# Nanobody substitutions against a hypothetical protein from Lactobacillales

Target, a hypothetical protein from Lactobacillales: MFVIKKDLMKLGFSSWQAMMLVKQAKAKLASQGLTWYESKGLGRVPLETVEEILGVKIDEADLMGEEVVEHA

Starting nanobody (both chains numbered sequentially): EVQLVESGGGVVQPGGSLRLSCAASGFTLSDYDMYWYRQAAGIERELIASILYTNARLYVDSVKGRFTISRDNSENTMYLQMNSLRAEDTGLYYCAKDRGSDVNYLFGLPEYMGVWGQGTLVTVSS

Here is the predicted structure of the unmutated complex.
Amino acid sequence: MFVIKKDLMKLGFSSWQAMMLVKQAKAKLASQGLTWYESKGLGRVPLETVEEILGVKIDEADLMGEEVVEHA
Amino acid sequence: EVQLVESGGGVVQPGGSLRLSCAASGFTLSDYDMYWYRQAAGIERELIASILYTNARLYVDSVKGRFTISRDNSENTMYLQMNSLRAEDTGLYYCAKDRGSDVNYLFGLPEYMGVWGQGTLVTVSS
Repeated sequence: MFVIKKDLMKLGFSSWQAMMLVKQAKAKLASQGLTWYESKGLGRVPLETVEEILGVKIDEADLMGEEVVEHA
Repeated sequence: EVQLVESGGGVVQPGGSLRLSCAASGFTLSDYDMYWYRQAAGIERELIASILYTNARLYVDSVKGRFTISRDNSENTMYLQMNSLRAEDTGLYYCAKDRGSDVNYLFGLPEYMGVWGQGTLVTVSS
């Protein structure tokens, strides 16, 4: 599963925290040989990498979007 | 007055279960990120779980699948359901409320907590 800054902010992280988590995730993946993560335009990162940086796992039930369903 | 009071600790055998409560007063619990920490003897407090103001739940890997954080907004109380307890889970369990204002700090560090409870002791022994 992949996330962007906006997804992390929806979970409750501040804009700064979300930005830093994406930046750190890109750096970690690039150091592992996935050099396309060095791209400044790439903002989509694996959730697993974000969880490793945080030191916590996010409950999967909270990652399933609660989209408002239009009235029928 | 802002206050957090933990309860529900006790002595339990390995494999057992306990439910901890964190009763909040002086503020609305659901407006803040809330945390459970534990402290074993001779060790610094360690984060174990968090429930963010959005209801997102986060766990350290060592407790994920065994512990469940939740809250009851009508009772202004946070809970930690602890199942499959192990000896290494023994410690003093604290709940904490974030400081709320500093957007430039890292997630989950104890110095960013604004209010702590007094702790409730959990002992897991055979």

All structures and changes in binding described here were predicted by computation, and none was measured.

## 1. A56→S

Binder A56, in CDR2, rested against target L11. Substituting serine was predicted to weaken binding. The variant could not be placed reliably on the target, but a hydroxyl probably suited the leucine surface less well than a methyl group did.

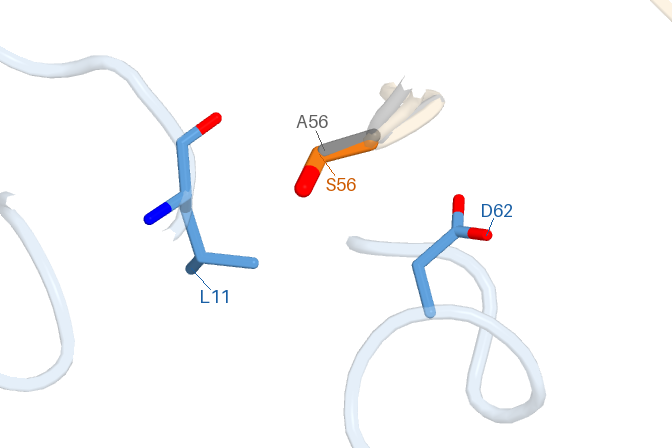
A56→S overlaid on the parent pose near target L11 and D62, with the old side chain gray, the new one orange and target residues blue. In every panel, a dashed line is a polar contact in that particular model; the text counts only contacts that most of the models share.

## 2. F107→T

Binder F107, in CDR3, lay against target F13, L54 and V56. With threonine there, computed affinity slipped. No dependable binding pose emerged. Threonine was probably too short and polar to cover this hydrophobic patch.

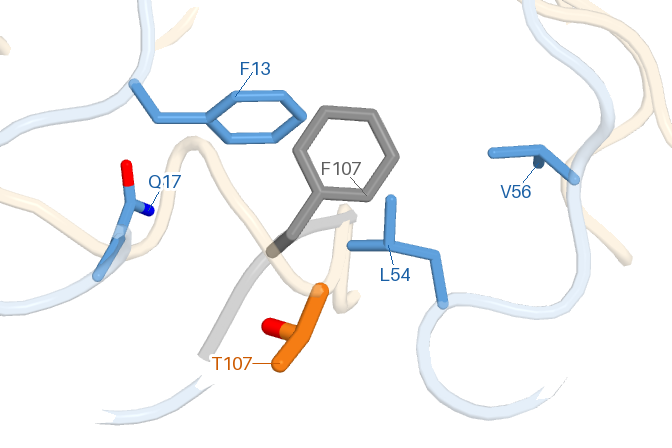
F107→T overlaid on the parent pose, with target F13, Q17, L54 and V56.

## 3. N55→Y

Binder N55, in CDR2, only grazed target D62. When it came to N55→Y, predicted binding stayed about where it was, and asparagine was retained. Tyrosine made the same marginal contact, so its ring apparently found nothing useful to cover.

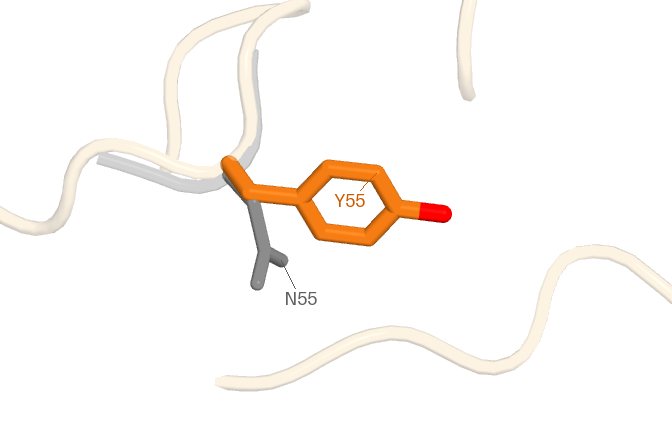
N55→Y, with no target residue near enough to draw.

## 4. L52→A

Binder L52, in CDR2, packed against target G12 and F13. If it was trimmed to alanine, the nanobody was expected to bind worse. The variant's placement was uncertain, though the shorter side chain likely gave up nonpolar contact with this target loop.

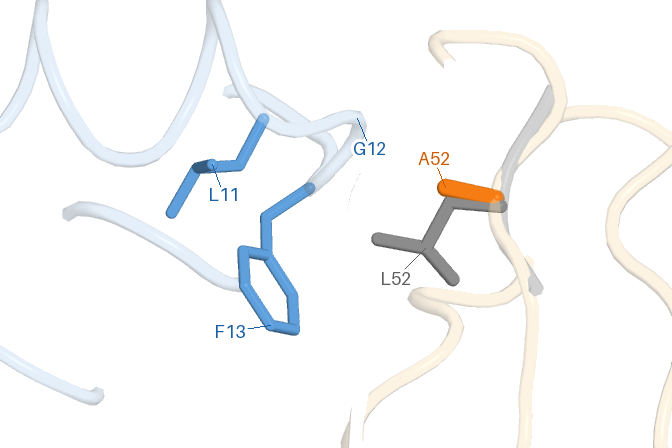
L52→A overlaid on the parent pose, with target L11, G12 and F13.

## 5. N55→G

This design removed the side chain of binder N55, which brushed target D62. The N55→G variant showed far stronger predicted binding and became the parent sequence.

Glycine also scarcely reached D62, so contacts did not explain the gain. Since tyrosine had changed little, the cause may have been glycine's ability to adopt backbone angles that strain other residues, letting the CDR2 turn relax.

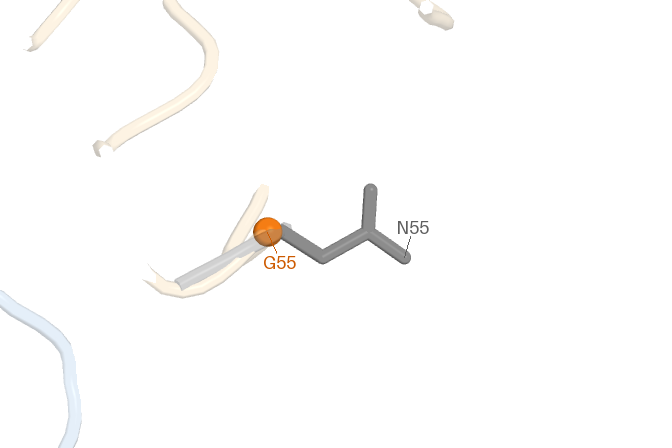
N55→G, with no target residue within drawing range.

## 6. R57→K

Binder R57, in CDR2, formed salt bridges with target D59 and D62. It also packed against D59, paired with it backbone to backbone, and had a backbone hydrogen bond with D62. R57→K greatly weakened modelled binding. No reliable pose was found. Lysine kept the charge, which suggested that arginine's reach or its broad guanidinium group mattered.

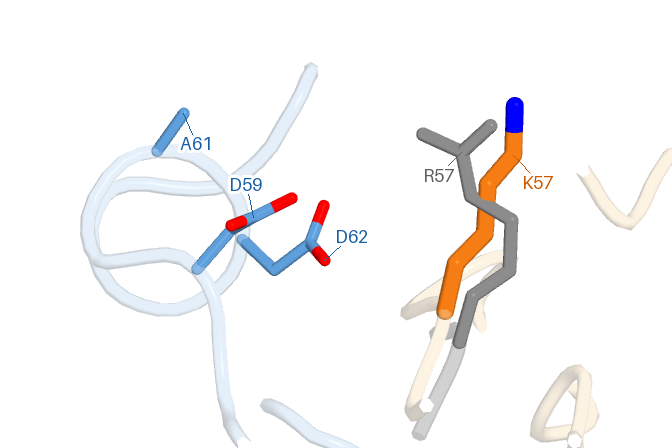
R57→K beside target D59, A61 and D62.

## 7. S101→R

Binder S101, in CDR3, had no lasting contact with the target. Where S101→R was made, predicted affinity climbed, and R101 joined G55 in the parent sequence. Arginine just reached target S14. Its length may have helped, but so faint a contact did not fully explain the result.

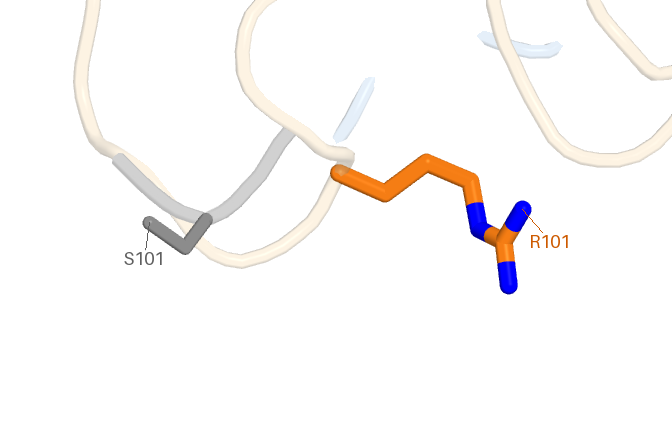
S101→R, with the earlier binder overlaid on the new pose and no target residue close enough to show.

## 8. L106→V

Binder L106, in CDR3, leaned on target W16. As for L106→V, computed binding remained about level, and leucine stayed. The shorter valine only skimmed W16, suggesting that leucine's fuller contact contributed little overall.

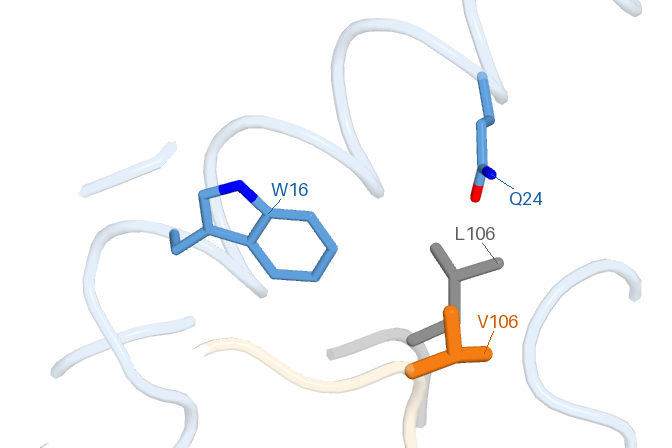
L106→V with target W16 and Q24.

## 9. R57→G

Binder R57 held target D59 and D62 through salt bridges and backbone hydrogen bonds. If glycine replaced it, the nanobody was predicted to bind far worse. The complex had no trustworthy pose. Glycine could form no salt bridge, and it may also have loosened the backbone that paired with the target.

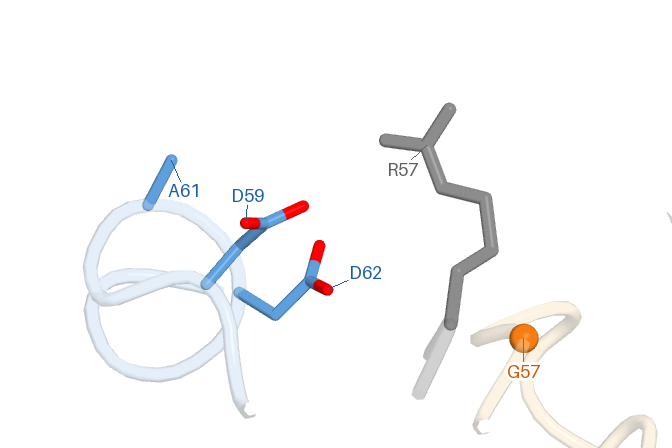
R57→G near target D59, A61 and D62.

## 10. L58→W

Binder L58, in CDR2, nestled against target V56 and I58. The L58→W variant was expected to bind much more weakly than the parent sequence. Its position on the target was unresolved. Tryptophan was plausibly too bulky here and may have pushed the neighboring paired backbones apart.

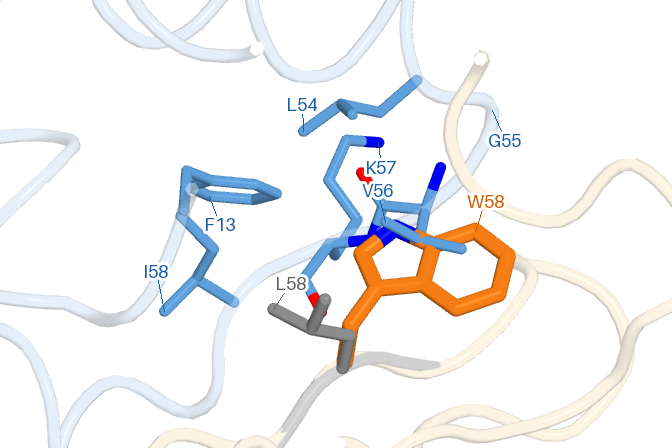
L58→W overlaid on the parent pose, with target F13 and L54 through I58.

## 11. F107→M

The ring of binder F107 covered target F13, L54 and V56. F107→M weakened predicted binding.

Of those partners, methionine kept only L54. Binder L106 also left target W16, gaining contact with target L21 and a backbone hydrogen bond with target Q17. Together with the threonine result, this suggested that the patch needed a broad ring as well as hydrophobicity.

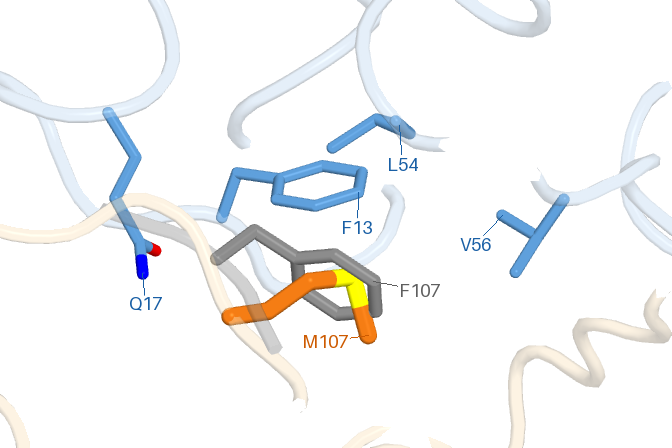
F107→M among target F13, Q17, L54 and V56.

## 12. Y59→R

Binder Y59, in CDR2, shared a backbone-to-backbone hydrogen bond with target K57. With arginine in its place, modelled affinity fell.

That bond survived, and R59 added a salt bridge to target D59. However, binder K64 lost contact with target K57, and binder F107 with target V56. The new charge pair apparently did not repay the disturbed packing.

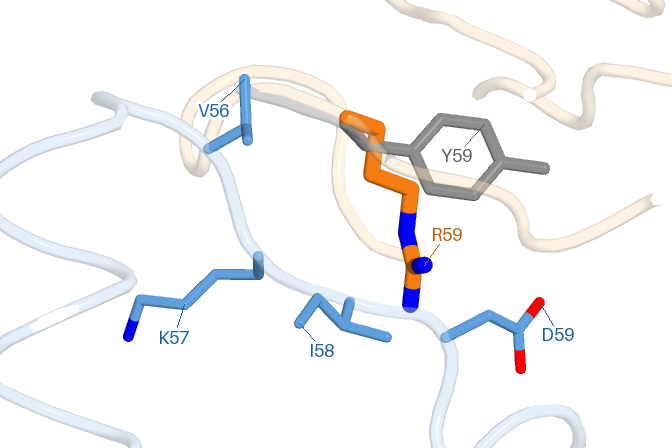
Y59→R alongside target V56, K57, I58 and D59.

## 13. L106→P

Binder L106 sat against target W16. When it came to L106→P, predicted binding got better, and proline was carried into the parent sequence.

Proline kept the W16 contact, while binder V103 gained a backbone hydrogen bond with target S14 and packing against target Q17. Valine had brought no benefit, so smaller size alone was an unlikely cause. Proline's ring probably held CDR3 in a shape that fitted the target.

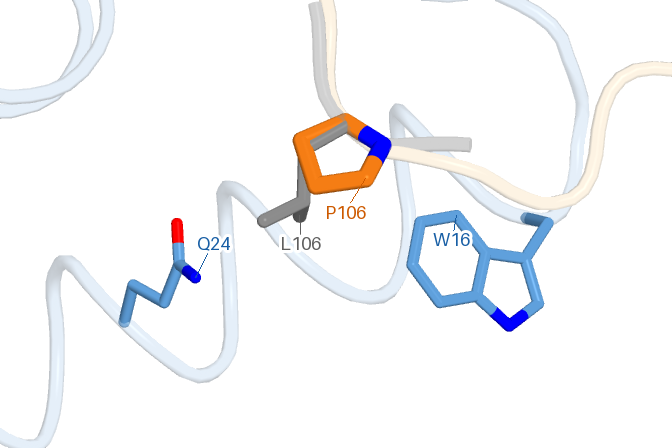
L106→P with target W16 and Q24.

## 14. R57→K

Lysine was tried again, now alongside R101 and P106, with binder R57 still bridging target D59 and D62. If this substitution was made, the nanobody was expected to bind worse.

Lysine preserved the backbone hydrogen bonds with D59 and D62 but lost the salt bridges and the packing on D59. Those side-chain contacts therefore seemed to depend on arginine's geometry.

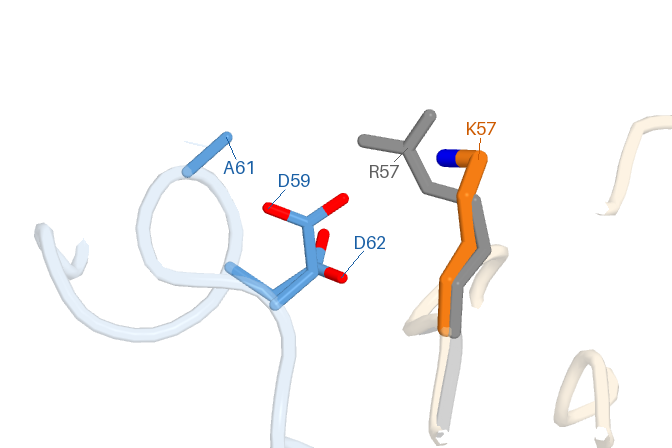
R57→K in the P106 background, with target D59, A61 and D62.

## 15. L52→W

Binder L52 lay over target G12 and F13. The L52→W variant showed far weaker computed binding than the parent sequence. No convincing pose was obtained. As alanine had also lost ground, the site appeared to favor a medium-sized side chain, with tryptophan probably crowding the target loop.

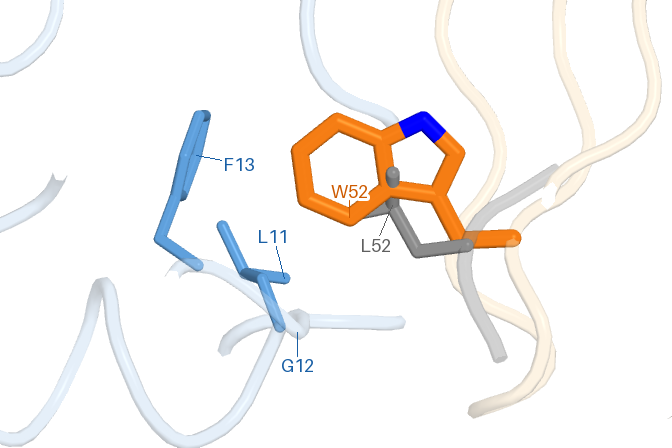
L52→W next to target L11, G12 and F13.

## 16. R57→Y

Tyrosine replaced binder R57, the partner of target D59 and D62. R57→Y sharply weakened predicted binding.

Tyrosine merely brushed target K57, D62 and H71, without arginine's salt bridges or backbone hydrogen bonds. Binder L52 gained contact with target L11, but binder A56 lost it. Binder Y59 also came off target D59, and binder K64 lost its salt bridge to target E60. A neutral ring at this acidic site seemed to unsettle the surrounding interface.

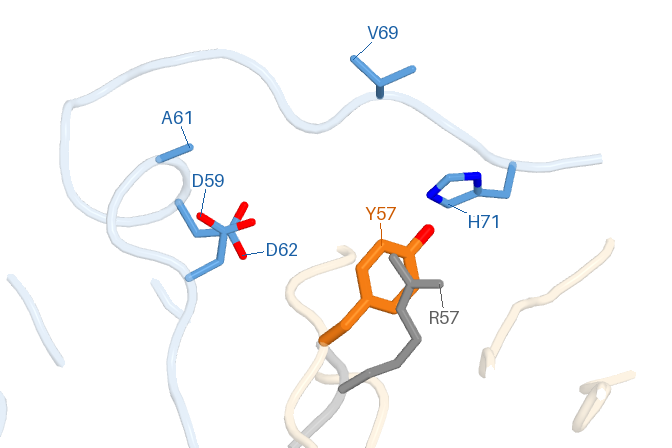
R57→Y with target D59, A61, D62, V69 and H71.

## The final design and what the target favored

The best design combined N55→G, S101→R and L106→P: EVQLVESGGGVVQPGGSLRLSCAASGFTLSDYDMYWYRQAAGIERELIASILYTGARLYVDSVKGRFTISRDNSENTMYLQMNSLRAEDTGLYYCAKDRGRDVNYPFGLPEYMGVWGQGTLVTVSS

It was predicted to bind far better than the starting nanobody, and its interface was modelled with confidence. In that complex, binder R101 hydrogen-bonded to the backbone of target G12, and binder Y105 had a backbone hydrogen bond with target Q17.

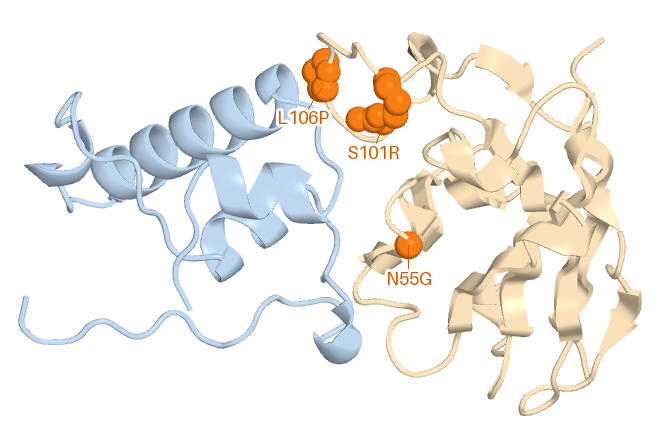
The whole final complex, with the target pale blue, the binder pale orange and the substituted positions 55, 101 and 106 as orange spheres.

The predictions favored a binder whose CDR2 backbone, at positions 57 and 59, paired with target D59 and K57, with arginine at binder position 57 engaging the acidic D59 and D62. They also favored closely fitted hydrophobic side chains: L52 on target G12 and F13, A56 on target L11, L58 on target V56 and I58, and aromatic F107 on target F13, L54 and V56. Framework D61 and K64 added salt bridges to target K57 and E60, respectively, though neither was varied.

The predicted gains came at the edges of this core, from glycine at binder position 55, arginine at 101 and proline at 106, with glycine and proline probably acting through loop shape. In the binder's core, the predictions argued against replacing R57 even with lysine, putting tryptophan at 52 or 58, shrinking L52, making position 56 polar, removing the ring at 107, or trading Y59 for a salt bridge at the expense of nearby packing.